# A minibinder against a DUF2237 domain-containing protein

An arginine on one of the target's helices gave this site its signature, a positive charge next to loops bearing small and hydrophobic side chains. The target was a DUF2237 domain-containing protein from Burkholderiales, and its partner was a 67-residue minibinder.

Target sequence: MATITAHYRRFFASSIACLGTVLISTSAFAQTPNKSEADPALLNVLNQPLQSCSQAPQTGYLRNGYCAVTAQDAGVHGVCALMDAQFLAYTKSQGNDLSTPNPKLRFPGLKPGDHWCVCAGRWQQALDAGVAPKVVLAATSKDVLDSLFLDDLAKHAVDPPAHLPPPQLP

Starting binder sequence: NRAEEKRRRLYRQLAIHRFIQQYGDDYEFLAFQLEGLTATLLVRKGDDEFTYTAEYTEEDPYNFLDI

Here is the predicted structure of the unmutated complex.
Amino acid sequence: MATITAHYRRFFASSIACLGTVLISTSAFAQTPNKSEADPALLNVLNQPLQSCSQAPQTGYLRNGYCAVTAQDAGVHGVCALMDAQFLAYTKSQGNDLSTPNPKLRFPGLKPGDHWCVCAGRWQQALDAGVAPKVVLAATSKDVLDSLFLDDLAKHAVDPPAHLPPPQLP
Amino acid sequence: NRAEEKRRRLYRQLAIHRFIQQYGDDYEFLAFQLEGLTATLLVRKGDDEFTYTAEYTEEDPYNFLDI
Repeated sequence: MATITAHYRRFFASSIACLGTVLISTSAFAQTPNKSEADPALLNVLNQPLQSCSQAPQTGYLRNGYCAVTAQDAGVHGVCALMDAQFLAYTKSQGNDLSTPNPKLRFPGLKPGDHWCVCAGRWQQALDAGVAPKVVLAATSKDVLDSLFLDDLAKHAVDPPAHLPPPQLP
Repeated sequence: NRAEEKRRRLYRQLAIHRFIQQYGDDYEFLAFQLEGLTATLLVRKGDDEFTYTAEYTEEDPYNFLDI
């Protein structure tokens, strides 16, 4: 049980350190992100604080409701997408079955109307086929811009801004 | 063209992720080239620079946990 606090923001990694200062004691624990709050340093594609994508179903690579992308997230699950039947059928035909529950992975199976943090490559694949689902820009991680174009996302946004930020360089 | 740039970005993301899985995340990626399905990263750590080359398939960008 740990209760280390300030150093504690450096999660994991295990191990770090150790030392520093001790503290406490008592009972604080390192926390994974709270399911209703995001790390304030995480940004969406509009350079604003990343908003929650969905708590019901509880989405995100970390299942905390946010499309936060970590170094371990090979799929870059950063696009907050609004499911529709056409996308669900298409992406299933491409090997991405989002309709069947998988409890071992805390995946409930999705239906039209659900929001989910979709892999950036799968969203692009659907866009190239003319069936990309709508997205929520405020809940879509800035990290997806390493492989997606903001103007493509904005054309499918349910929350388009009055103007887009400047294009991000490759 | 835009389609080529989208494809290049997809394979760059894949190459960087696979590199990090194998070697960790304390490297700087200076450049990327894709010729066909062969990806090359120019990588730096400290004063050392080297290239990392891998050959992929059309399916590799989707060979990960989707959910």

That arginine, Arg122, formed a salt bridge with Asp66 in the binder's C-terminal loop, while the binder's first helix lay against target residues including Ser147 and Phe149. Every structure and outcome here was computed rather than measured, with changes in binding reflecting how a structure prediction model rated each interface. Each design was made from, and compared with, the best so far, called the incumbent.

## I16R

Ile16, in the binder's first helix, had no steady contact with the target. With arginine there, the design was far less likely to bind, by the model, and could not be placed with confidence. The starting contacts did not explain the loss.

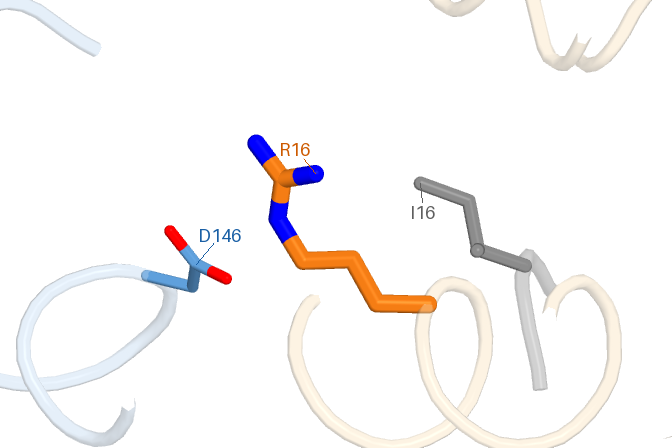
I16R near target Asp146, with the old side chain gray, the new one orange and the target's residues blue. In every panel, a dashed line is a polar contact in that particular model; the description keeps to bonds found in a majority of the models.

## H17V

The next binder residue, His17, rested against target Ala74. The model judged the valine mutant less likely to bind. No reliable pose emerged, but a short, branched side chain may have reached that target loop less well.

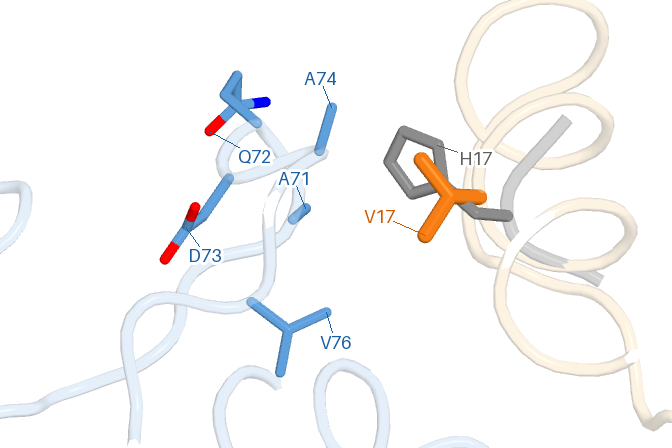
H17V beside target Ala71, Asp73, Ala74 and Val76.

## E5G

Binder Glu5 lay against target Phe149 near the start of the helix. Glycine made predicted binding far less likely and left the arrangement uncertain. Removing the side chain may have cost both packing and local helical stability.

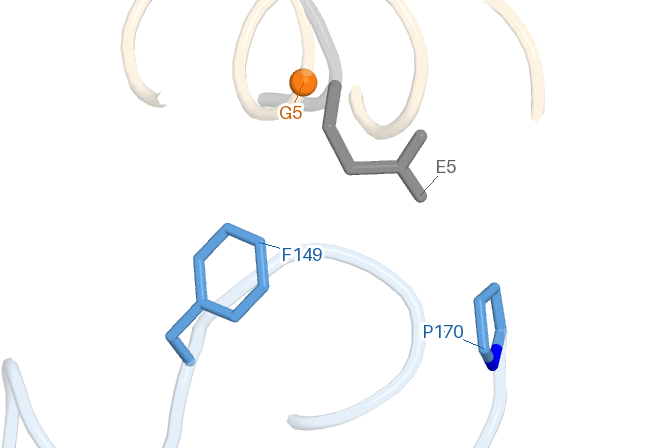
E5G with target Phe149 and Pro170.

## D66H

Besides pairing with target Arg122, binder Asp66 touched Asn96 and made a backbone hydrogen bond to His77. A design with histidine in its place was less likely to bind, by the model. Its contacts were unresolved, though a mostly neutral ring would probably be a poorer partner for arginine than a carboxylate.

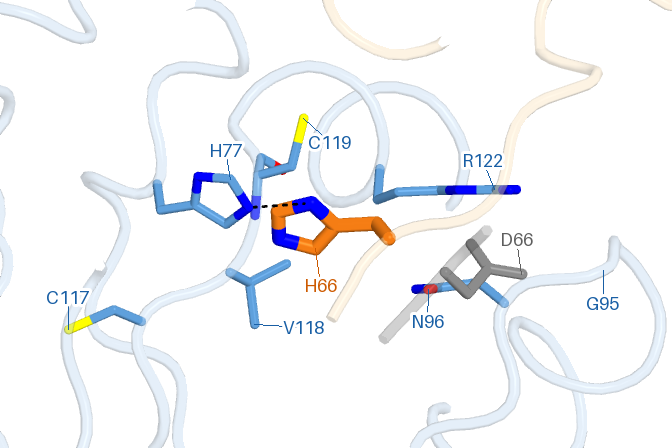
D66H among target His77, Asn96 and Arg122.

## F64N and L65P

In the binder's loop, Phe64 covered target Ala74, Gly75 and Cys119, while Leu65 met target Leu105 and hydrogen-bonded through its backbone to His77. Changing them to asparagine and proline lowered the modelled likelihood of binding. There was no dependable pose, and lost packing could not be separated from proline's restriction of the backbone.

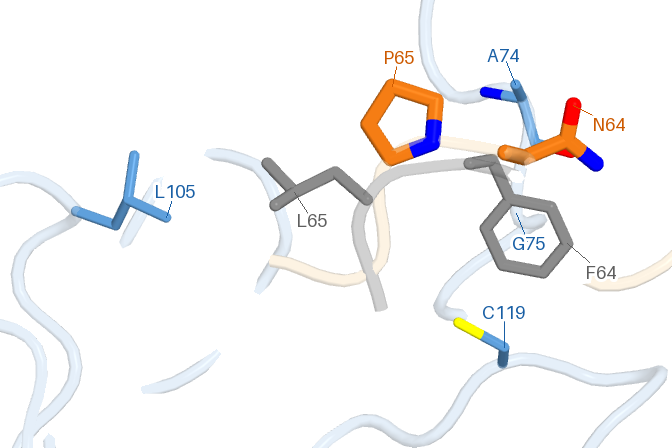
F64N and L65P with target Ala74, Gly75, Leu105 and Cys119.

## D66Y

Binder Asp66, the partner of target Arg122, was next changed to tyrosine. This design also came out less likely to bind in the model, with no settled placement. Both replacements removed a negative charge and added a ring, so either charge or fit could have been responsible.

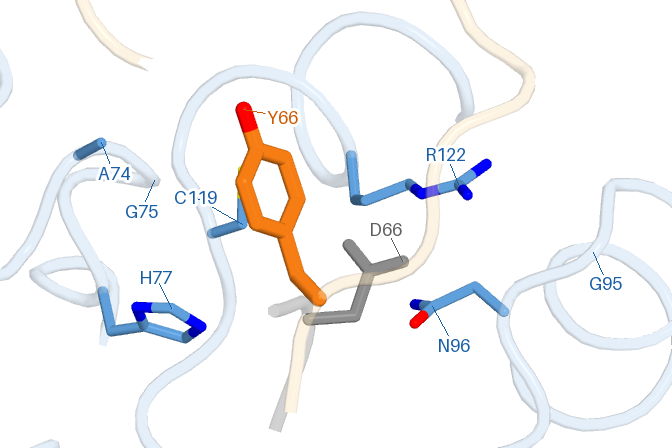
D66Y near target His77, Asn96 and Arg122.

## R2L and L65I

Binder Arg2, which touched target Phe149 and formed salt bridges with Asp151 and Asp152, became leucine. Binder Leu65, next to target Leu105, became isoleucine. The pair was predicted to be less likely to bind. Its geometry was uncertain, and neither mutation could be blamed alone. The starting design remained the incumbent.

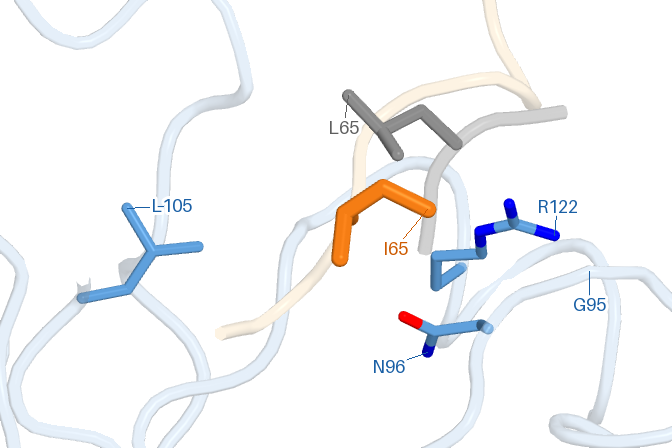
L65I with target Asn96, Leu105 and Arg122.

## R9P

Arg9, in the binder's helix, lay against target Ser147 and Phe149 and hydrogen-bonded to the backbone of Leu148. With proline there, the design was more likely to bind, by the model, and became the incumbent.

The binder shifted, bringing Pro9 against target Gln124 and Gln125. Binder Lys6 gained a backbone hydrogen bond to Gln125, and binder Leu10 settled onto Gly121 and Arg122, while Arg2 gave up target Phe149 and both salt bridges. Proline usually strains a helix, but its compact ring may have suited a close approach to this target helix.

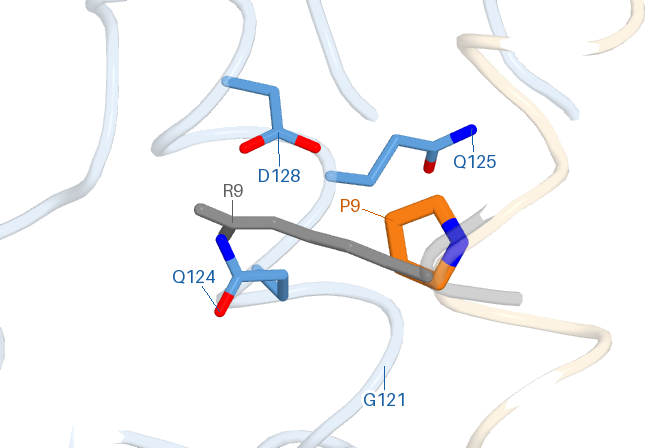
R9P with target Gly121, Gln124, Gln125 and Asp128.

## Q13E

Binder Gln13 now sat against target Val76 and hydrogen-bonded to the backbone of Gly75, Ala120 and Gly121. Glutamate left the design far less likely to bind, according to the model. No trustworthy pose was found. Although similar in shape, glutamate cannot donate hydrogen bonds to backbone carbonyls, and its charge was probably costly in such close quarters.

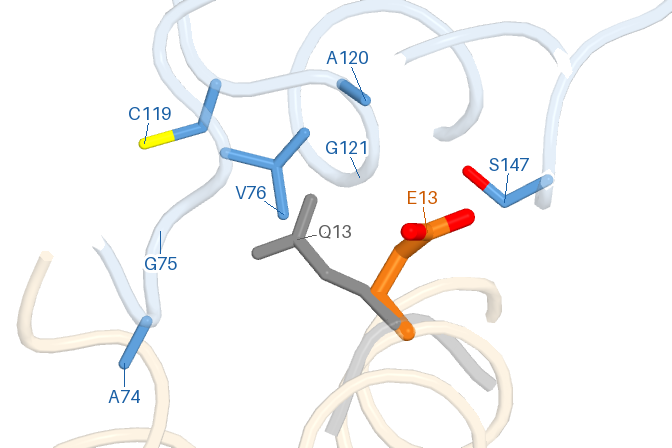
Q13E among target Gly75, Val76, Ala120 and Gly121.

## K6S

Lys6 of the binder's helix held target Gln125 through a backbone hydrogen bond. Serine raised the predicted likelihood of binding and was carried forward with Pro9. The pose shifted again, with Ser6 keeping that bond and adding another to target Gln94. A short hydroxyl side chain plausibly matched this polar spot better than a long, flexible lysine.

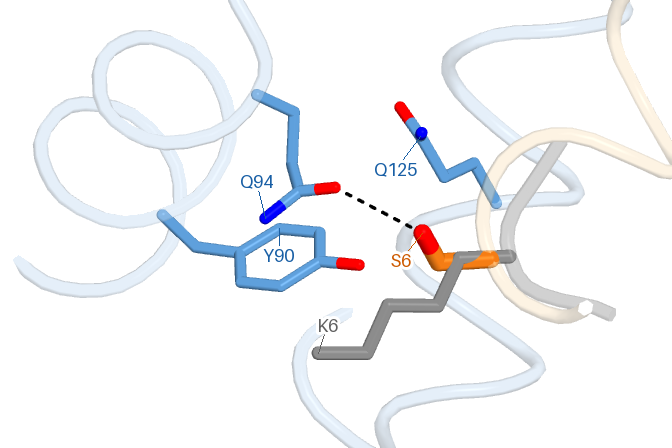
K6S beside target Tyr90, Gln94 and Gln125.

## P9R and Q22E

Binder Pro9, against target Gln124 and Gln125, reverted to arginine, and binder Gln22, a helix residue with no steady contact, became glutamate. By the model, the result was far less likely to bind.

Arg9 met target Ser147, Phe149 and Pro170, and Glu22 found no lasting partner. The binder moved, restoring the Arg2 salt bridges but losing the links from its Ser6, Leu10 and Arg12 to target Gln125, Arg122 and Ser147, respectively. That exchange appeared unfavorable.

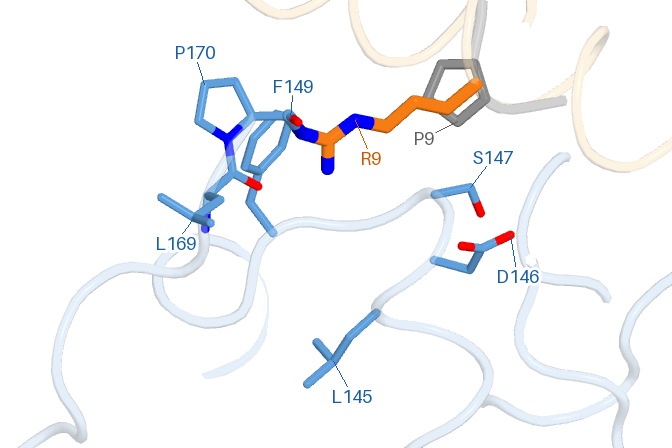
P9R with target Ser147, Phe149, Leu169 and Pro170.

## P9R

The same reversion was then made alone, again removing the binder's proline from target Gln124 and Gln125. Once more the model found binding far less likely. Arg9 lay against target Asp146, Ser147, Phe149 and Pro170, and the same contacts were traded elsewhere. Arginine thus sufficed for the loss, probably by drawing the helix back toward Phe149.

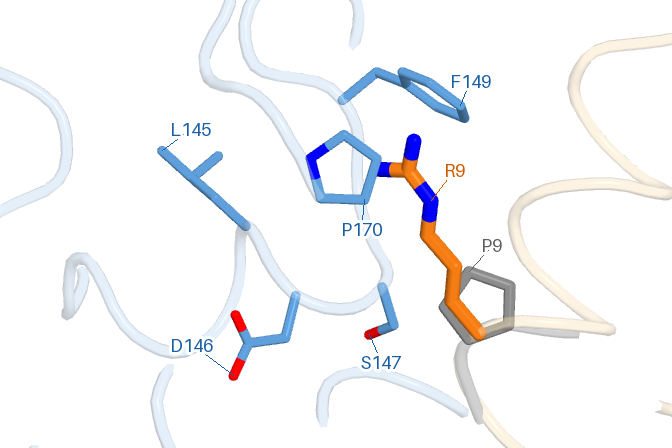
P9R with target Asp146, Ser147, Phe149 and Pro170.

## I16K and F64H

In the incumbent, binder Ile16 touched target Asp146 and Ser147, and binder Phe64 touched Ala74 and Gly75. Replacing them with lysine and histidine gave a design far less likely to bind in the prediction, and no clear pose. Together with I16R, this suggested that position 16 disfavored long cationic side chains, although His64 could also have been responsible.

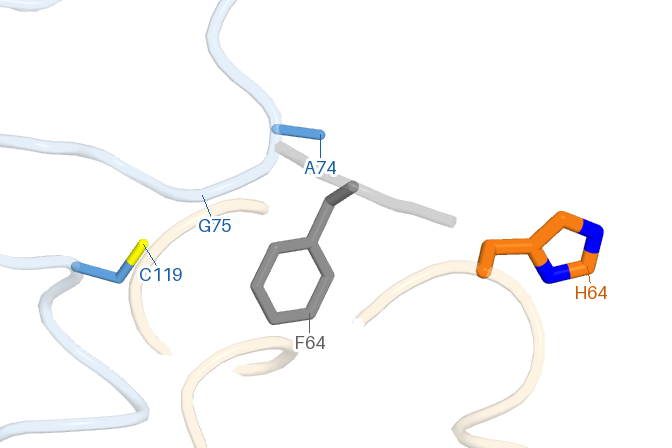
F64H near target Ala74, Gly75 and Cys119.

## R12T and F29L

Binder Arg12 leaned on target Ser147 and hydrogen-bonded to its backbone, while Phe29, in the binder's first strand, only grazed target Asp146. With threonine and leucine in their places, modelled binding became far less likely. The complex was poorly defined. Threonine may have been too short to keep the hydrogen bond, but an effect of Leu29 on the fold could not be excluded.

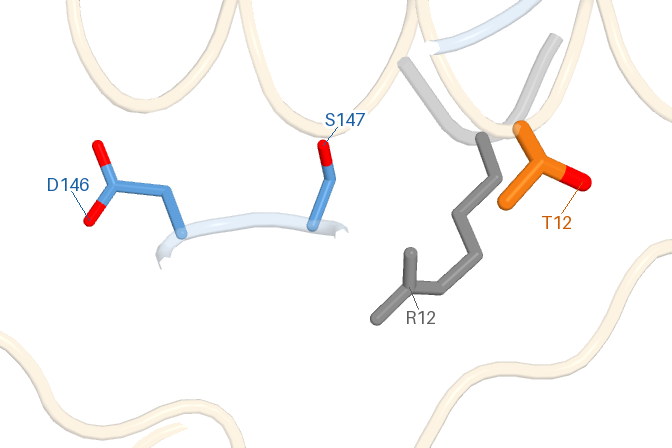
R12T beside target Asp146 and Ser147.

## Q22E and F64N

Binder Gln22, still without a steady partner, became glutamate, and binder Phe64, against target Ala74 and Gly75, became asparagine. This design was far more likely to bind, by the model, and both mutations passed into the incumbent.

Their own contacts explained little: Glu22 just brushed target Ile4, and Asn64 had no consistent contact. The pose shifted, however, so that binder Gln13 hydrogen-bonded to the backbone of target Ala74 and touched Ser147, and binder Tyr62 reached Cys119. The benefit was probably indirect and could not be assigned to either mutation. Each had earlier appeared in a losing pair, a reminder that such pairs can conceal useful changes.

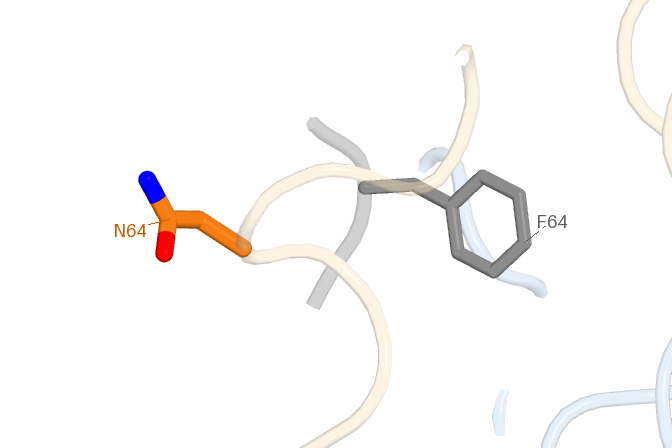
F64N, with no target residue close enough to be drawn.

## N64H

Asn64, in the binder's loop and without steady target contact, was changed to histidine. The model rated the design far less likely to bind and gave no firm placement. Lost contacts could not account for this, nor could size alone, since phenylalanine had allowed a defined pose. Asparagine may have supported a loop shape that histidine did not.

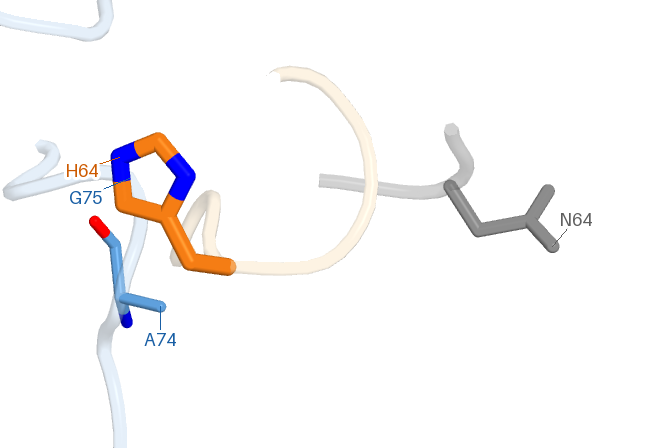
N64H near target Ala74 and Gly75.

## What the target wanted from a binder

The best design carried K6S, R9P, Q22E and F64N. It had a confidently predicted interface and was far more likely to bind than the start, by the model.

Final binder sequence: NRAEESRRPLYRQLAIHRFIQEYGDDYEFLAFQLEGLTATLLVRKGDDEFTYTAEYTEEDPYNNLDI

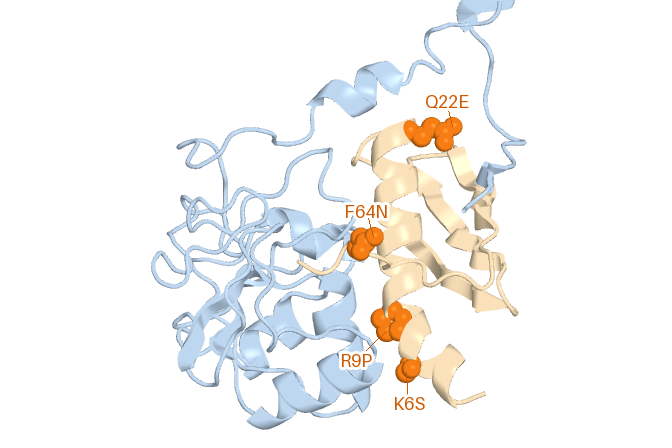
The final complex, with the target pale blue, the binder pale orange and the side chains changed by K6S, R9P, Q22E and F64N as orange spheres.

The predictions favored a binder helix seated against the target's Gly121 to Gln125 stretch, with a small hydrogen-bonding serine at position 6, a compact proline at 9 and leucine packing at 10. Further along, they favored keeping a neutral amide at 13 for the target's backbone, isoleucine at 16 and histidine at 17. Support for Arg12 came only from its contacts and a paired mutation.

In the binder's loop, the model preferred a small carboxylate at 66, facing target Arg122. It was flanked by hydrophobic Leu65 and Ile67, with backbone hydrogen bonds to target His77 and Arg63. Asparagine was favored at 64, in company with Glu22. The binder's third strand also met the target's N-terminal segment through Phe50, Tyr52 and Thr53, though these were never varied.

The predictions argued against glycine at binder position 5, arginine at 9 or 16, glutamate at 13, valine at 17, histidine at 64 and aromatic rings at 66. They favored close packing and hydrogen bonds around target Arg122 and Gln125, even at the price of salt bridges to Asp151 and Asp152.